The target was a NET domain-containing protein from a viral metagenome. Its site was largely helical, with exposed hydrophobic side chains bordered by polar and loop residues. The binder was a 114-residue nanobody, numbered here sequentially along the chain, as is the target. All structures were modelled, so every binding effect is a prediction rather than a measurement.

Target sequence: MDTQTKNPLTEEETPRPPPPPPPPIDVNKLIKKLEKEGMEKTALLNSKEIDDPNIMIHELTKIMTDGDKEFKEKTGRNMTYAEMRAAYG

Starting nanobody: DVQLQESGGGLVQAGGSLRLSCAASGSVSSLEFMGWWRQAPGKEREFVARITKKGDTGLADSVKGRFTISIDSAENTLALQMNRLKPEDTAVYYCFAYRGRMYWGQGTQVTVSS

The starting design was the first lead, and each step mutated the current lead and was compared with it.

In the first step, the CDR3 mutations Tyr98Pro and Gly100Arg made the nanobody bind worse in the prediction. Tyr98 had lain against target Met56 and Leu60, and both it and the Gly100 backbone had hydrogen-bonded to target Asn46. The variant could not be placed reliably, leaving its contacts unknown, and was discarded.

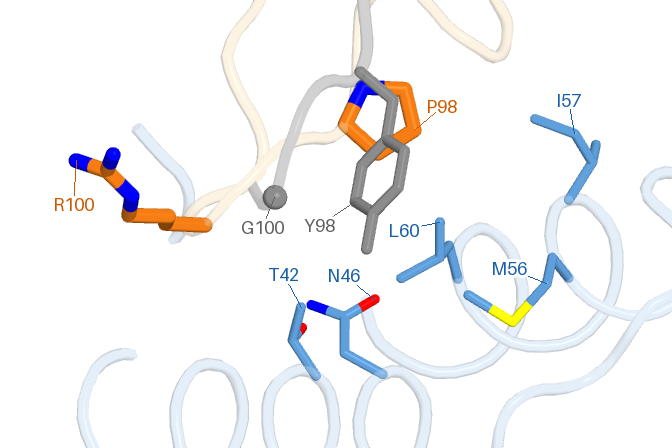
Tyr98Pro and Gly100Arg near target Asn46, Met56 and Leu60, with old side chains gray, new ones orange and target residues blue. Here and below, any dashes link polar atoms that lie close in one sampled model; only those that persist from model to model count as bonds in the text.

Carrying Arg50Tyr in CDR2 and Gly100Leu, the binder was greatly improved in predicted binding. Tyr50 kept arginine's contacts with target Asn54 and Ile57 and added Pro53, while Leu100 kept the backbone hydrogen bond to target Asn46 and added side-chain contact. Either gain in packing may have helped, and the pair became the current lead.

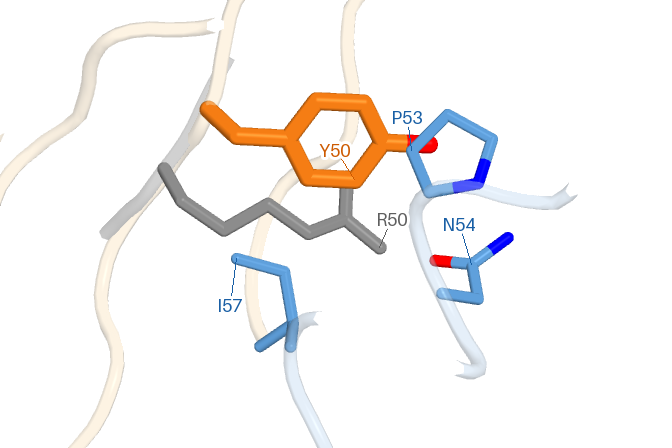
Arg50Tyr beside target Pro53, Asn54 and Ile57.

Leu100Asn sharply weakened predicted binding. Asparagine only grazed target Thr42 and Asn46, and the backbone hydrogen bond to Asn46 disappeared, as did those from binder Gly105 and Gln106 to target Tyr81. This suggested that CDR3 and the following strand had shifted, and Leu100 was kept.

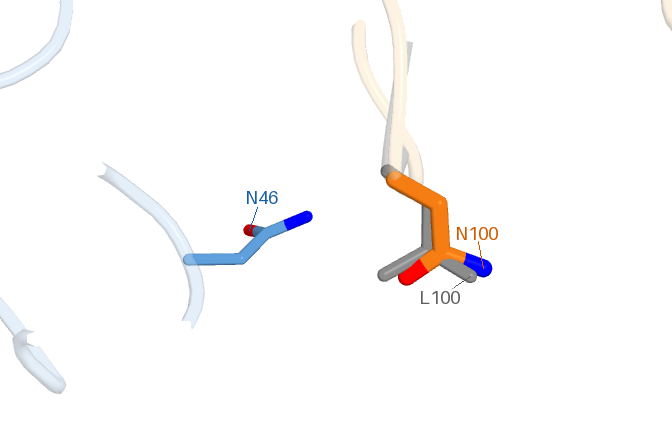
Leu100Asn beside target Asn46.

With Phe33Tyr in CDR1 and Thr52Trp in CDR2, the modelled interaction gained strength. Thr52 had reached only target Pro53, whereas the broad indole covered Asp51, Pro53 and Met56. Tyr33 kept target Met56 and Ile57 but lost Leu60. Tryptophan seemed the likelier source of the gain, and both mutations were carried forward.

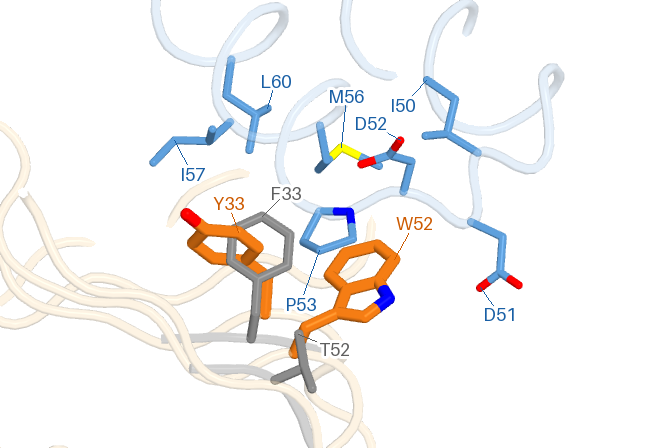
Phe33Tyr and Thr52Trp near target Asp51, Pro53, Met56, Ile57 and Leu60.

Predicted binding with Leu31Phe and Glu32Gln, both in CDR1, improved. Position 31 made no consistent contact before or after, and Gln32 only brushed target Ile50 and Met56, so contacts explained little. Removing a negative charge near the target's acidic Asp51 and Asp52 may have helped. Both mutations joined the current lead.

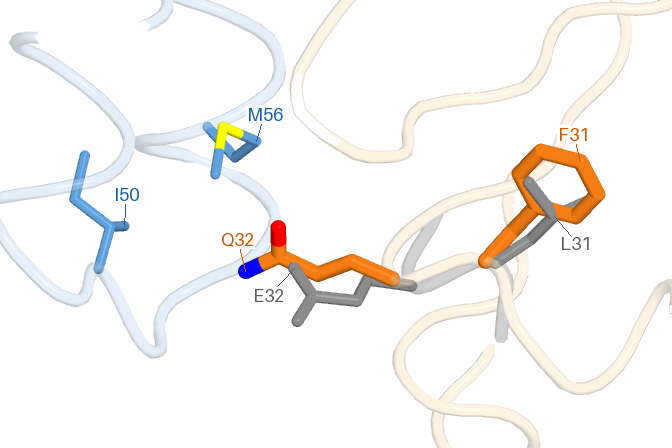
Leu31Phe and Glu32Gln near target Ile50 and Met56.

The variant with Trp52Thr and Lys53Leu looked like a worse binder in the model. Threonine retained only target Pro53, giving up Asp51, Asp52 and Met56, and leucine could not replace the salt bridge from Lys53 to target Asp51. Either loss could have contributed, and neither mutation was kept.

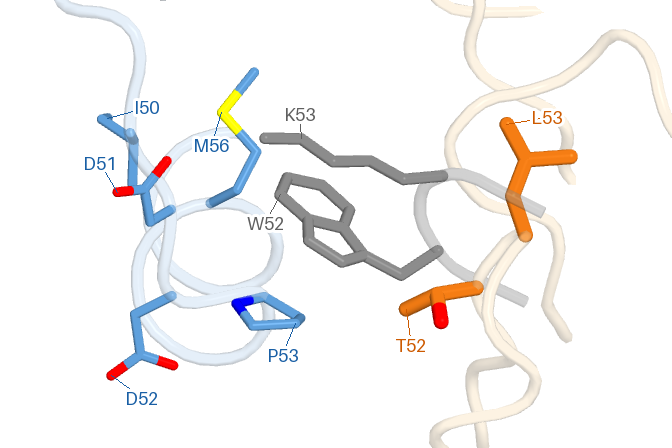
Trp52Thr and Lys53Leu near target Asp51, Asp52, Pro53 and Met56.

Tyr50Val and the CDR3 mutation Tyr103Lys were predicted to make the nanobody bind far worse. Valine still met target Pro53 and also reached Ile57, while position 103 was marginal with either residue, so local contacts did not explain the drop. Elsewhere, binder Tyr98 left target Leu60 and Leu100 lost its bond to target Asn46. The current lead stood.

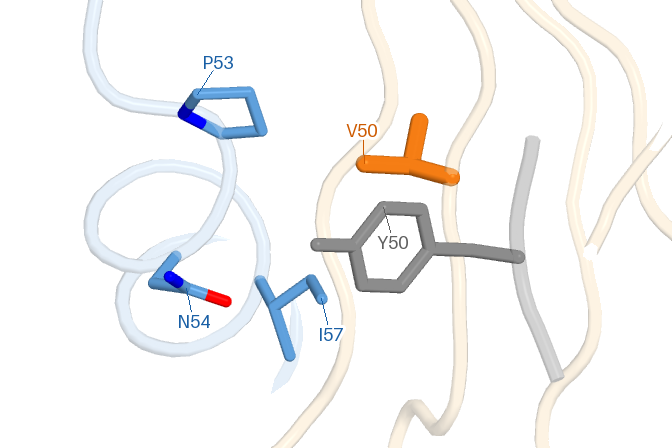
Tyr50Val beside target Pro53, Asn54 and Ile57.

Carrying Tyr33Glu and, in CDR3, Phe96Leu, the binder was severely impaired in predicted binding. Glu33 still touched target Ile57, but brought a carboxylate to a hydrophobic surface, probably at a cost in desolvation. Leu96 lost phenylalanine's contact with target Leu60. Both were rejected.

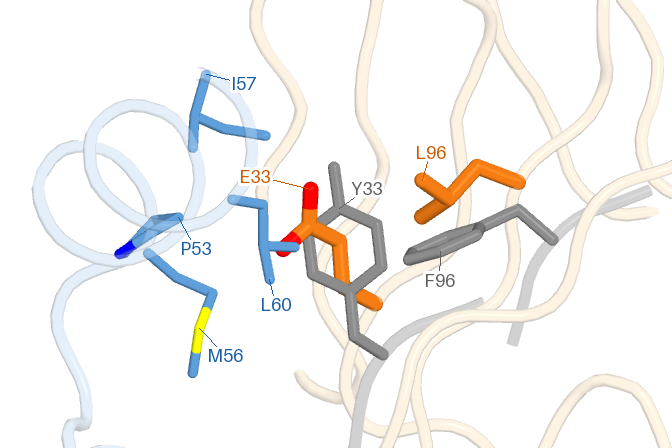
Tyr33Glu and Phe96Leu near target Met56, Ile57 and Leu60.

Tyr33Phe, restoring the original residue, improved predicted binding. Tyrosine had contacted only target Ile57 in the current lead, whereas phenylalanine spanned Met56, Ile57 and Leu60, and binder Trp52 gained a hydrogen bond to target Asp51. The hydroxyl apparently suited this nonpolar patch poorly, implying that Trp52 had driven their earlier joint gain. This variant became the current lead.

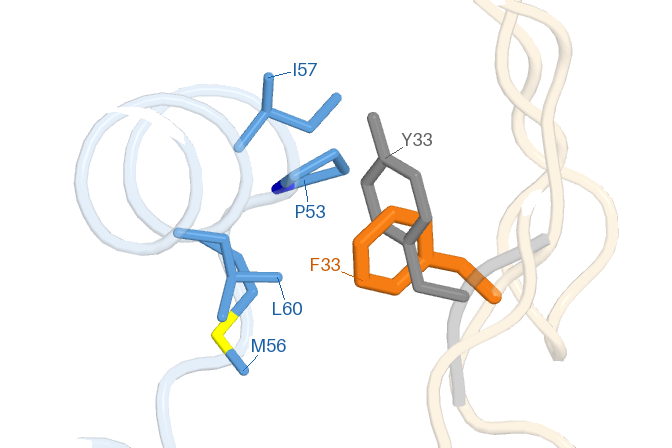
Tyr33Phe beside target Met56, Ile57 and Leu60.

With Trp52Thr alone, the modelled interaction lost much of its strength. The hydrogen bond to target Asp51 and the packing against Asp51 and Met56 vanished, leaving only Pro53, and binder Gln32 lost a hydrogen bond to the backbone of target Ile50. This isolated the value of tryptophan, which offers both a wide face and an NH donor, and it was retained.

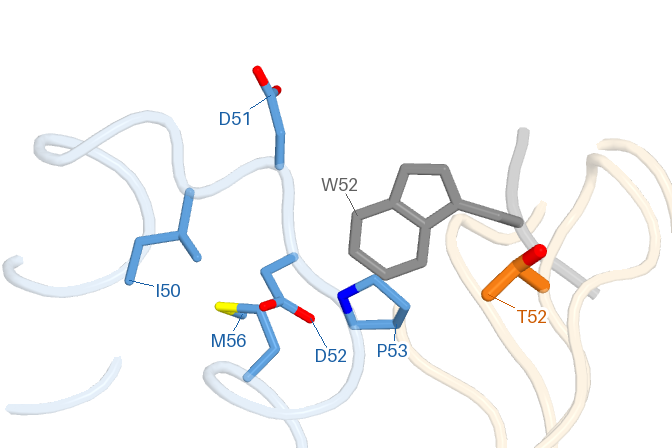
Trp52Thr near target Ile50, Asp51, Pro53 and Met56.

Predicted binding with Tyr50Arg and the CDR3 mutation Met102Val worsened greatly. Arg50 kept target Pro53 and Ile57 and added a hydrogen bond to Asn54, although binder Trp52 lost hold of target Asp51. Met102 had bridged target Leu60, Met64 and Tyr88, but the shorter valine reached only Met64. Lost reach was a plausible cause, though not an isolated one, and the pair was dropped.

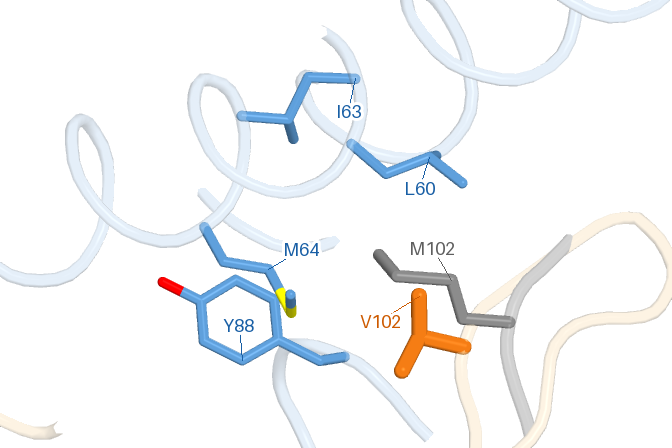
Met102Val near target Leu60, Met64 and Tyr88.

The Phe33Met variant looked, in the model, about as good a binder as the current lead. Methionine kept target Ile57 but not Met56 or Leu60, while binder Phe96 regained Leu60, perhaps compensating. Nonpolar character seemed to matter more here than a ring. Without a gain, Phe33 stayed.

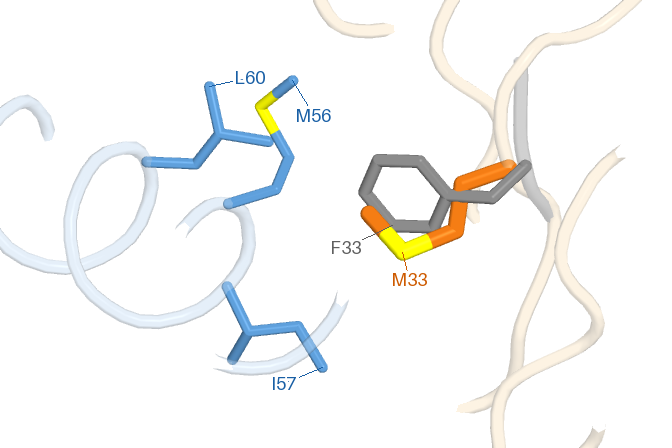
Phe33Met beside target Met56, Ile57 and Leu60.

Tyr98His and Met102Asn made the nanobody bind far worse in the prediction. Histidine preserved tyrosine's contacts with target Asn46, Met56 and Leu60, whereas Asn102 lost Met64 and only skimmed Leu60 and Tyr88. A short polar residue in this hydrophobic site was the likelier cause, and the current lead was unchanged.

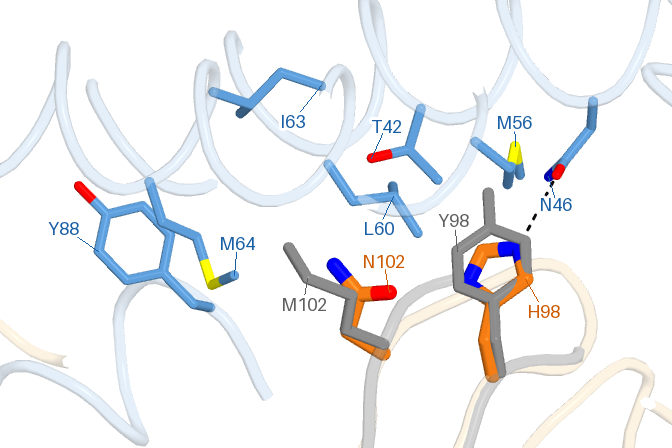
Tyr98His and Met102Asn near target Asn46, Met56, Leu60, Met64 and Tyr88.

Carrying Phe96Leu and Met102Leu, the binder was strongly impaired in predicted binding. Position 96 exchanged a faint contact with target Leu60 for packing against Met64, while Leu102 sat only loosely among target Leu60, Met64 and Tyr88. Hydrophobicity alone may not have replaced methionine's flexible, unbranched chain, although Leu96 could have shared the blame. Neither was adopted.

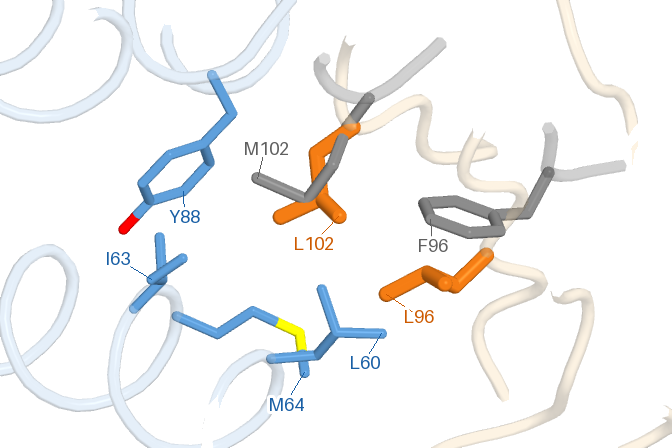
Phe96Leu and Met102Leu near target Leu60, Ile63, Met64 and Tyr88.

Leu100Gln and Arg101Ser, both in CDR3, had little effect on predicted binding. Glutamine kept the backbone hydrogen bond to target Asn46 and added another through its side chain, so polarity itself appeared tolerable here, despite the asparagine result. Serine gave up only arginine's glancing contacts, including those with target Glu35 and Met39. The current lead remained.

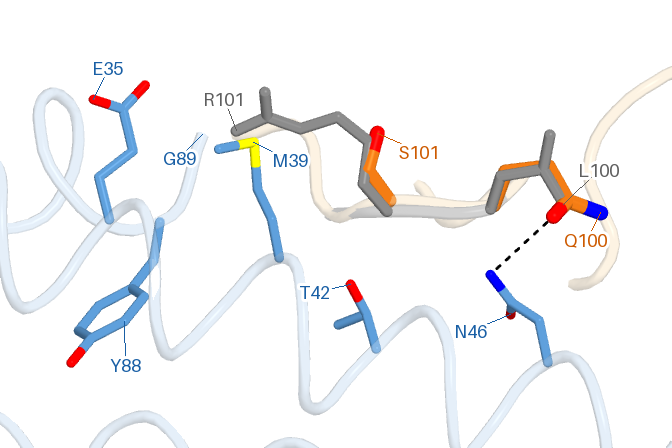
Leu100Gln and Arg101Ser near target Glu35, Met39, Thr42 and Asn46.

With Trp52Thr and Leu100Gly, the modelled interaction lost a great deal of strength. Threonine again held only target Pro53, and Gly100 lacked the backbone hydrogen bond to target Asn46, although glycine had made it in the starting design. Trp52Thr alone had already caused a large drop, so glycine's share was uncertain. Both were rejected.

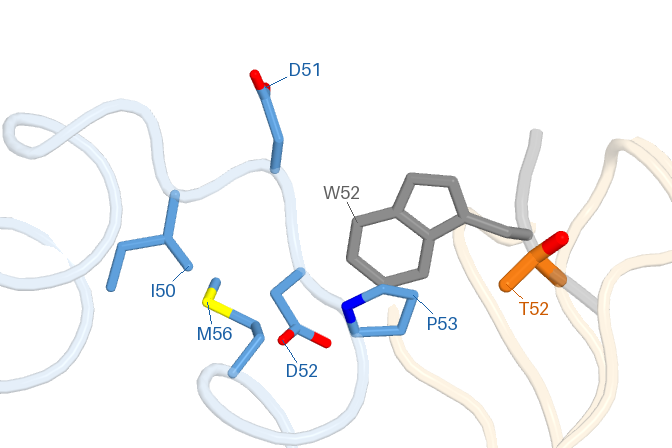
Trp52Thr and Leu100Gly near target Asp51, Pro53 and Met56.

The best design overall was the lead produced by Tyr33Phe. It differed from the start by Leu31Phe, Glu32Gln, Arg50Tyr, Thr52Trp and Gly100Leu, and was predicted to bind far better, through a confidently modelled interface.

Final nanobody: DVQLQESGGGLVQAGGSLRLSCAASGSVSSFQFMGWWRQAPGKEREFVAYIWKKGDTGLADSVKGRFTISIDSAENTLALQMNRLKPEDTAVYYCFAYRLRMYWGQGTQVTVSS

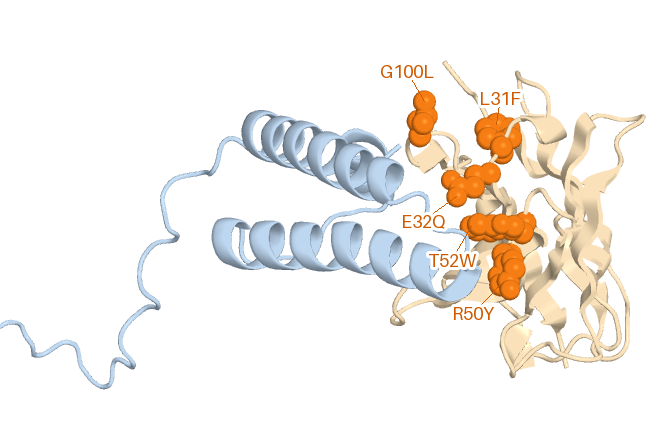
The final complex, with the target pale blue, the binder pale orange and side chains that differ from the start as orange spheres.

Taken together, the predictions favored covering the target's hydrophobic stretch from Pro53 to Met64 while hydrogen-bonding to its edges. The clearest preferences were tryptophan at binder position 52, against target Asp51, Pro53 and Met56, and nonpolar phenylalanine or methionine at 33, against target Ile57. Leucine or glutamine at 100 preserved the backbone bond to target Asn46, which binder Tyr98 also engaged. Tyr50 over target Pro53 and Ile57, Met102 among target Leu60, Met64 and Tyr88, and Gln32 at the target Ile50 backbone were favored too, though only paired mutations tested them. The unmutated framework completed the interface, with binder Trp37 and Phe47 on target Ile57, and Arg45, Tyr94, Trp104 and Gly105 along the target's C-terminal segment.

The models argued against threonine at 52, tyrosine at 33 and asparagine at 100. With less certainty, they also disfavored a charge at 33, proline at 98, valine or arginine at 50, leucine at 96, and short or branched replacements for Met102.